Student: I have a phosphopantetheine-binding protein from Nostocales, possibly a single domain of it, and a nanobody designed against it.

Target: MKNKNLEAIQAWFISYIADLLEIEPAQIDIHKSFDSYGLDSVSAITVVGDLEDWLGFSIPSEIVYKYPSIEALSQHLAQNNGSTDP

Starting nanobody: QVQLQESGGGLVQAGGSLRLSCAASGSSSSPLYTGWYRQAPGKQRELLASIDIGGGTRYADSVKDRFTISRDNAKNTVYLQINSLKPEDTAVYYCNSLYAARGPGVDEYWGQGTQVTVSS

This is the structural model for those sequences.
């Protein structure tokens, strides 16, 4: 199974960001913007690249600016379900 | 290395119920996400229900009236109660768990599946 639902994508982000911040996954608030965690643009490009590897399809790196929280981006990606349509 | 083992499947009459279990071994932590899926012969694998680390649940519309996901953290086990079973529920049922990982994202595991067969 390569299709990921909203909750699986959210779990991926929770793990990734908790590791970067060296905090427990339970402390991650999916509603907060990525920049409120102190993530810079270099980290955003890296996150997108690693996310592409896990999901198995290409993602524009600028997508984190259009959907700037775990919740918003995960919802967008789950709706596309393997599509990269503009 | 985490291993997931499904159990609780079997042959059941239409209208019956089963409780499926997904027992995890080999991890000192709880998963961030566990999902129950099924796959019938010749069909795509479909997500039925999920539970996250905070206890939040989600269900596919086709099963939300009949299926209930739950978790016992002390036993490292996630359950799927499947009620009012129909012949079209016949499938192999799989669990999938995502664990926190260092570096890029998650450690993902699948069980080997448990067969549910519903006779009319």
């Amino acid at each position: 199974m390569k299709n990921k639902n909203l909750e699986a994508i959210q779990a991926w982000f929770i793990s990734y960001i908790a590791d970067l911040l060296e905090i427990e996954p339970a402390q991650i608030d999916i509603h907060k913007s990525f920049d409120s965690y102190g993530l810079d643009s270099v980290s955003a490009i890296t996150v997108v690249g690693d996310l592409e590897d896990w999901l198995g399809f290409s993602i524009p790196s600028e997508i984190v600016y259009k959907y700037p929280s775990i919740e918003a981006l995960s919802q967008h990606l789950a709706q596309n379900n393997g599509s990269t349509d503009p | 290395q985490v291993q997931l083992q499904e159990s609780g499947g079997g042959l059941v009459q239409a209208g019956g119920s089963l409780r499926l279990s997904c027992a995890a071994s080999g991890s000192s932590s709880s998963p961030l996400y566990t999902g129950w899926y099924r796959q019938a012969p010749g069909k795509q694998r479909e997500l039925l229900a999920s539970i996250d680390i905070g206890g939040g649940t989600r269900y596919a519309d086709s099963v939300k009236d009949r299926f209930t996901i739950s978790r016992d953290n002390a036993k490292n086990t996630v359950y799927l109660q499947i009620n009012s079973l129909k012949p079209e529920d016949t499938a192999v049922y799989y669990c999938n768990s995502l664990y926190a990982a260092r570096g890029p994202g998650v450690d993902e595991y699948w069980g080997q599946g448990t067969q549910v067969t519903v006779s009319s």

How does the design sit?

Tutor: Both the complexes and the binding outcomes discussed here are computed, not measured. Numbering is sequential along each chain, not by an antibody scheme.

The binder lies along a target helix. In CDR1, Leu32 packs on the target's Ala11 and Ser15, and Tyr33 on its Asn5, Glu7 and Ala8. Arg58 in CDR2 forms a salt bridge with that glutamate. In CDR3, Leu98, Pro104 and Val106 cover a largely aromatic target patch around Trp12, Tyr16 and Trp54, while the loop's backbone hydrogen-bonds to the target's Ser15 and Asp19. Each trial is compared with the parent sequence, meaning the best design so far.

Student: Take L32Y+S50K+R102K. Besides Leu32's packing, Ser50 in CDR2 grazes the target's Asn5 and Glu7, and Arg102 in CDR3 its Asp19.

Tutor: The set is predicted to destabilize the complex severely, and no reliable pose emerges. Tyrosine may be too bulky against the helix, but either lysine could be responsible.

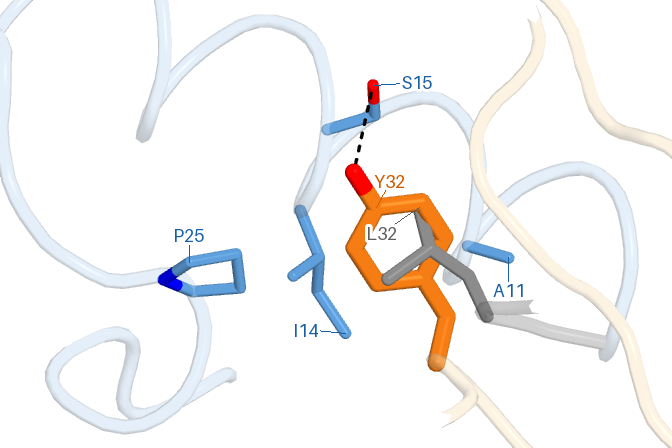
L32Y beside the target's Ala11, Ile14, Ser15 and Pro25, with the old side chain gray, the new one orange and target residues blue. These views use one predicted model apiece and draw its polar contacts as dashes; only those that persist from model to model count as bonds in the text.

Student: What about L32M+Y33D, replacing both those CDR1 contacts with the helix?

Tutor: It is far inferior by the score, with no dependable placement. Aspartate removes a ring and brings negative charge near the target's Glu7, a plausible cost, though methionine's share is unknown.

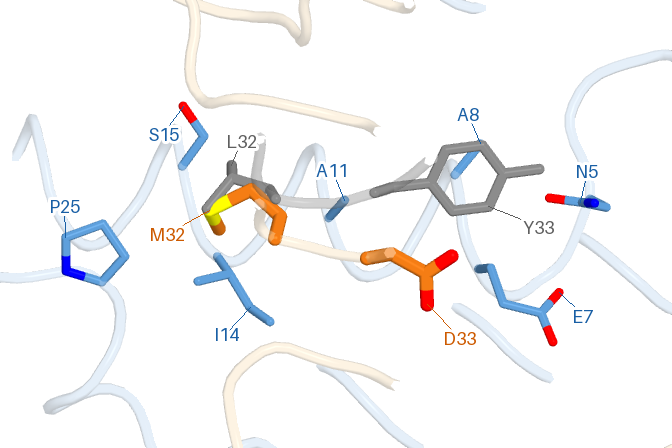
L32M+Y33D near the target's Glu7, Ala8, Ala11 and Ser15.

Student: And P104N+V106I? Pro104 rests on the target's Tyr16 and Asp50, and Val106 on its Trp12 and Trp54.

Tutor: This pair is predicted to boost binding and becomes the parent sequence. Asn104 keeps the target's Tyr16 and makes a backbone hydrogen bond to its Trp12. Ile106 holds both tryptophans and reaches the target's Ala11, so its extra carbon may fill hydrophobic space.

The pose also shifts. The binder's Ile53 gains the target's Pro25 and Ala26, its Arg58 pairs with the target's Glu71, and its Tyr33 loses the target's Asn5 and Ala8. Neither substitution can take sole credit.

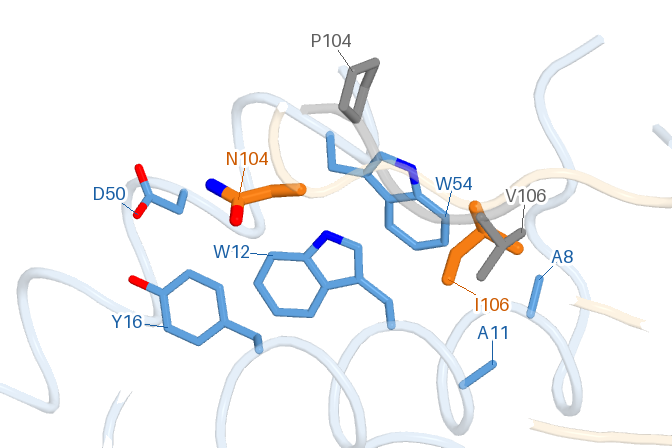
P104N+V106I near the target's Ala11, Trp12, Tyr16 and Trp54, with the old binder laid onto the new pose.

Student: How does L32F+G105N+E108T fare? Leu32 now touches the target's Ala11, Ser15 and Pro25. In CDR3, Gly105 skims the target's Trp54 and Glu108 has no steady partner.

Tutor: The calculation strongly disfavors it and yields no trustworthy complex. A ring at binder position 32 may again be too large, although the other substitutions cloud that reading.

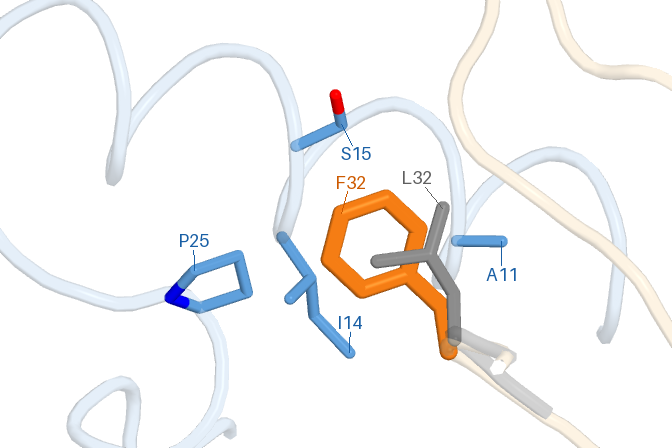
L32F near the target's Ala11, Ile14, Ser15 and Pro25, laid onto the earlier pose.

Student: Consider Y33R+D52S. Tyr33 packs on the target's Glu7, and Asp52 in CDR2 only brushes its Ile30.

Tutor: It is expected to reduce affinity sharply, and the binder finds no convincing position. Arginine could in principle pair with the glutamate, but this spot may need an aromatic face more than a charge. The serine is not tested separately.

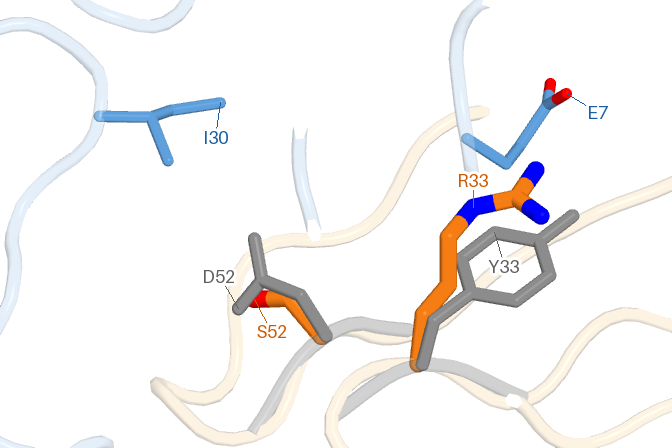
Y33R+D52S with the target's Glu7 and Ile30, laid onto the earlier pose.

Student: What of Y33W+L98I+G105D? Tyr33 lies on the target's Glu7, Leu98 on its Glu7, Ala8 and Ala11, and Gly105 at the edge of its Trp54.

Tutor: These are predicted to stabilize the complex, and all are carried forward. Trp33 keeps the Glu7 contact, Ile98 loses Ala8, and Asp105 hydrogen-bonds to the target's Trp54. The binder's framework Tyr37 also gains a hydrogen bond to the target's Glu7. A carboxylate suits the tryptophan's ring NH, which may contribute to the gain.

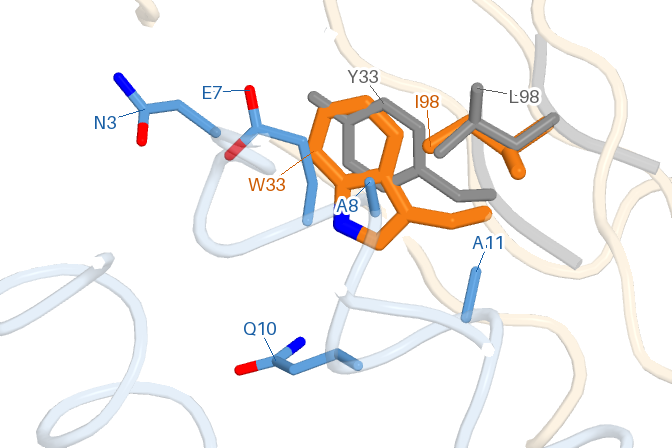
Y33W and L98I beside the target's Glu7, Ala8, Gln10 and Ala11.

Student: Suppose N104P restores the proline. Asn104 packs on the target's Tyr16, and its backbone bonds to Trp12.

Tutor: That is heavily disfavored by the calculation, leaving no credible pose. Proline may restrict the loop unhelpfully in this setting, but the starting design accommodates it, so the effect seems to depend on context.

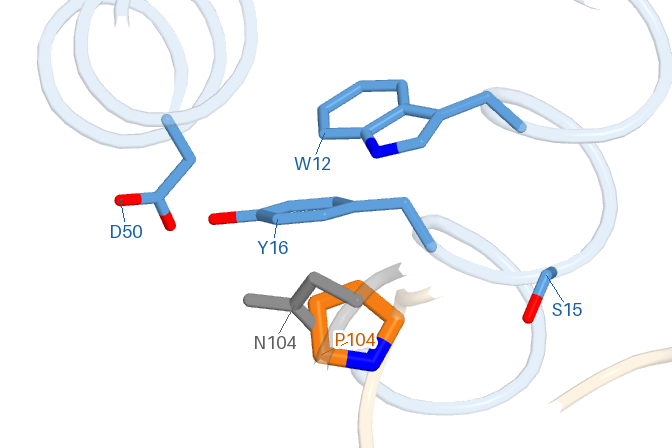
N104P beside the target's Trp12, Ser15, Tyr16 and Asp50.

Student: How about I53K+R58I+I98L? Ile53 in CDR2 covers the target's Pro25 and Ala26, Arg58 bridges to its Glu71, and Ile98 meets its Glu7 and Ala11.

Tutor: Binding is predicted to diminish greatly, and the placement becomes uncertain. Putting a charge on a nonpolar patch and removing a salt bridge could each hurt.

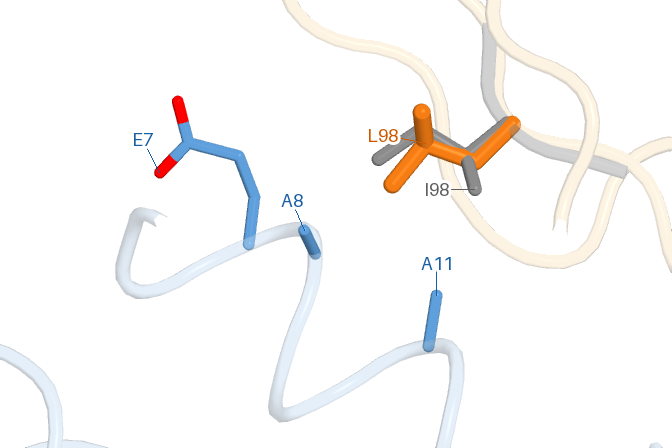
I98L near the target's Glu7, Ala8 and Ala11, laid onto the earlier pose.

Student: And R58K alone, at that salt bridge to the target's Glu71?

Tutor: By the score it is far inferior, with no reliable pose. Positive charge alone appears insufficient. Arginine's longer reach and forked hydrogen-bonding group probably matter.

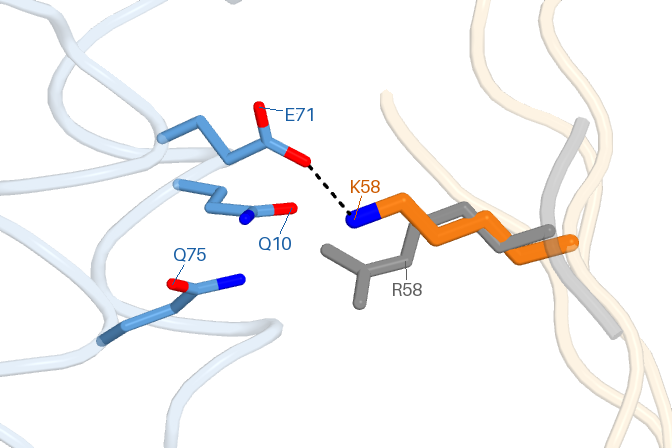
R58K with the target's Gln10, Glu71 and Gln75.

Student: Take L32I+G54D+R58F. Leu32 sits on the target's Ala11 and Ser15, Gly54 in CDR2 grazes its Ala26, and Arg58 holds its Glu71.

Tutor: A large predicted destabilization follows, without a dependable complex. Given the lysine result, losing arginine may suffice, so we learn little about the other two positions.

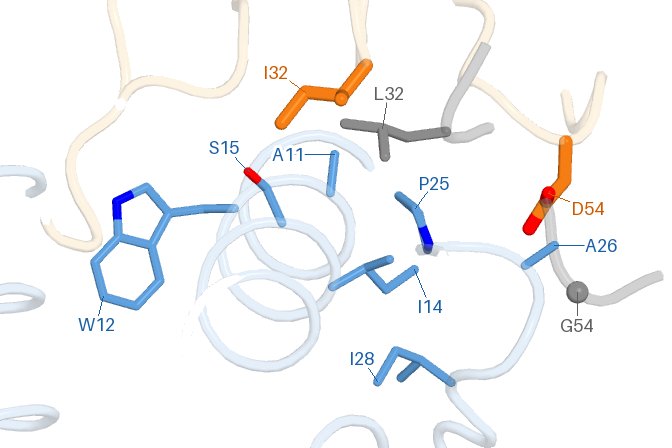
L32I and G54D near the target's Ala11, Ser15, Pro25 and Ala26.

Student: What happens with D52W+I98S+I106Y? Asp52 skims the target's Ile30, Ile98 contacts its Glu7 and Ala11, and Ile106 its Ala8, Ala11, Trp12 and Trp54.

Tutor: The trio is expected to reduce affinity markedly, and no clear pose remains. Serine would give up nonpolar packing, while either new ring might crowd the interface.

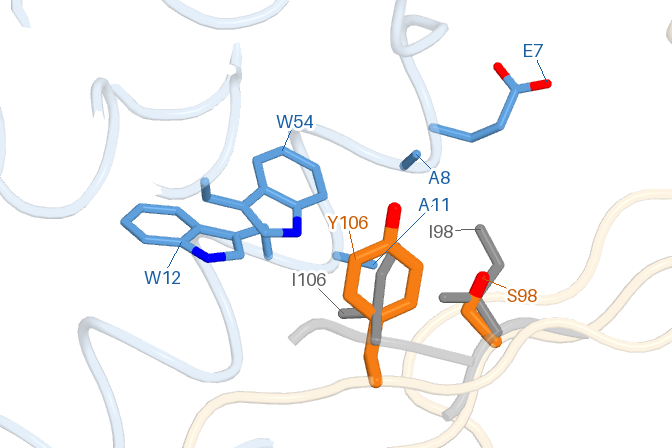
I98S and I106Y near the target's Glu7, Ala11, Trp12 and Trp54, laid onto the earlier pose.

Student: And I98L by itself, where isoleucine touches the target's Glu7 and Ala11?

Tutor: The calculation favors it, so it joins the parent sequence. Leu98 keeps those contacts and adds the target's Met1 and Ala8, while the binder's Ile106 lets go of Ala8. Leucine branches farther from the backbone, which probably fits this helix face better. That suggests the earlier gain came despite L98I, and that the CDR2 substitutions caused the loss in I53K+R58I+I98L.

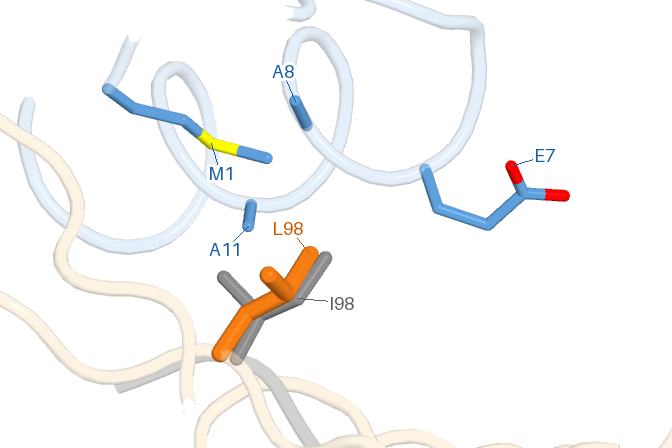
I98L against the target's Met1, Glu7, Ala8 and Ala11.

Student: Consider L98F+A100P+D105E in CDR3. Leu98 packs as you describe, Ala100 brushes the target's Ser15, and Asp105 hydrogen-bonds to its Trp54 and Met1 backbone.

Tutor: Together they are predicted to diminish binding steeply, with no credible placement. A bulkier ring, a stiffer backbone or a longer acid could each disturb the loop's fit.

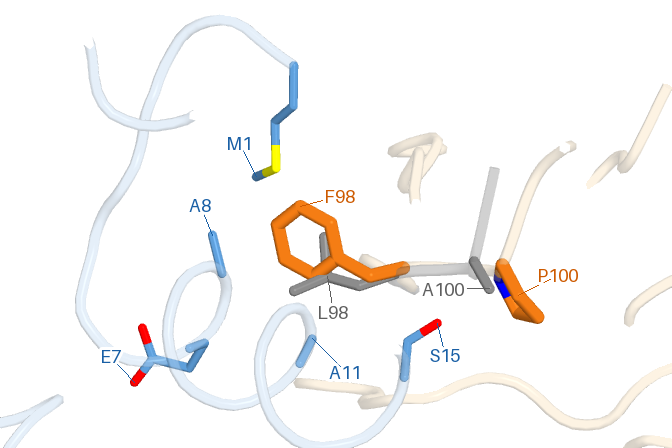
L98F and A100P near the target's Glu7, Ala8, Ala11 and Ser15, laid onto the earlier pose.

Student: What does D105G do, given those same hydrogen bonds from Asp105?

Tutor: It is strongly disfavored by the calculation, and the pose becomes unreliable. Glycine cannot make the side-chain bonds and loosens the loop. Earlier parent sequences manage with glycine, so this one seems to rely more on the aspartate.

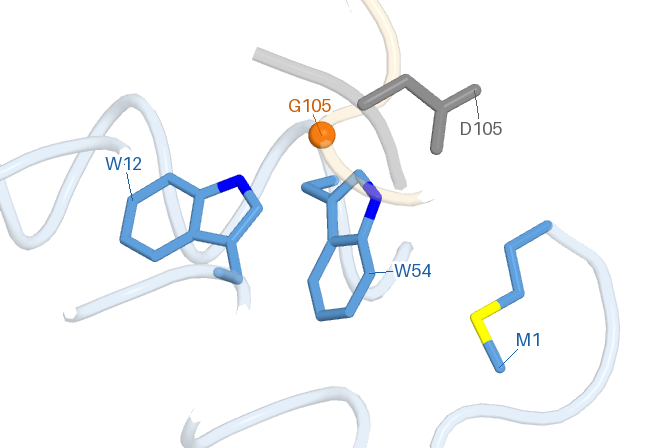
D105G with the target's Met1, Trp12 and Trp54.

Student: And G54L, where the binder's glycine only skims the target's Ala26?

Tutor: It proves far inferior by the score, with no trustworthy pose. Leucine may lack room in this arrangement, but such a faint original contact explains little.

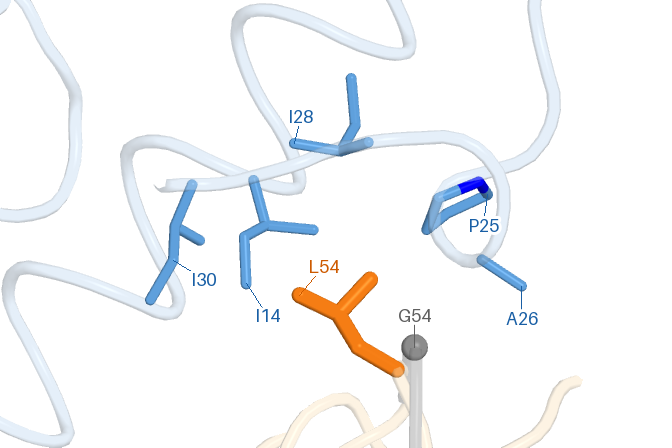
G54L near the target's Ile14, Pro25, Ala26 and Ile30.

Student: How does W33F+G54L+N104P fare? Trp33 rests on the target's Glu7, Gly54 grazes its Ala26, and Asn104 engages its Trp12 and Tyr16.

Tutor: This combination is expected to enhance affinity and is kept. Phe33 packs on the target's Glu7, Gln10 and Ala11, and Leu54 on its Ala26. Pro104 retains the target's Tyr16 and the backbone bond to Trp12, and adds its Asp50.

The pose shifts too. The binder's Leu32 trades the target's Ser15 for Ile14, its Ser50 hydrogen-bonds to the target's Glu7, and its Arg58 leaves the target's Glu71 for Glu7. G54L and N104P are each strongly disfavored alone alongside Trp33, so perhaps the smaller ring permits a seating that accommodates them. No trial isolates W33F, however.

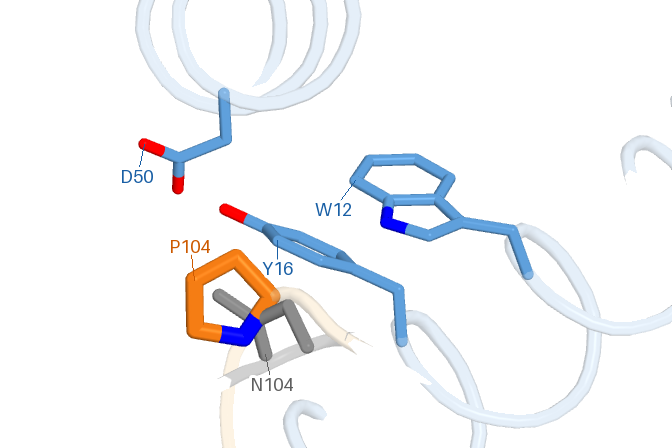
N104P against the target's Trp12, Tyr16 and Asp50.

Student: Which design is best overall?

Tutor: That one, which carries Y33F+G54L+G105D+V106I relative to the start. It is far superior to the starting design by the score, and its modeled interface is confident.

Final sequence: QVQLQESGGGLVQAGGSLRLSCAASGSSSSPLFTGWYRQAPGKQRELLASIDILGGTRYADSVKDRFTISRDNAKNTVYLQINSLKPEDTAVYYCNSLYAARGPDIDEYWGQGTQVTVSS

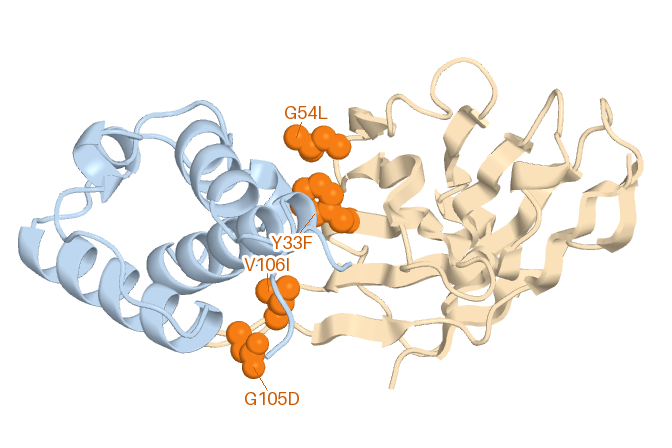
The whole final complex, with the target pale blue, the binder pale orange and side chains that differ from the start as orange spheres.

Student: So what does this target want from a binder?

Tutor: The predictions favor close nonpolar packing around the target's Ala11, using leucine at binder positions 32 and 98, an aromatic ring at 33, and isoleucine at 106, which also reaches the target's Trp12 and Trp54. The binder's Ile53 and Leu54 cover the target's Ala26, and its Pro104 lies on the target's Tyr16, though that leucine and proline depend on their context.

For polar contacts, they favor arginine at binder position 58 facing a target glutamate, aspartate at 105 facing the target's Trp54, and a CDR3 backbone able to bond to the target's Trp12, Ser15 and Asp19.

They argue against replacing the binder's Arg58, even with lysine, or reducing its Asp105 to glycine. Rings at binder positions 32, 98 or 106 and charges at 33 or 53 also look risky, although that evidence comes only from combined substitutions.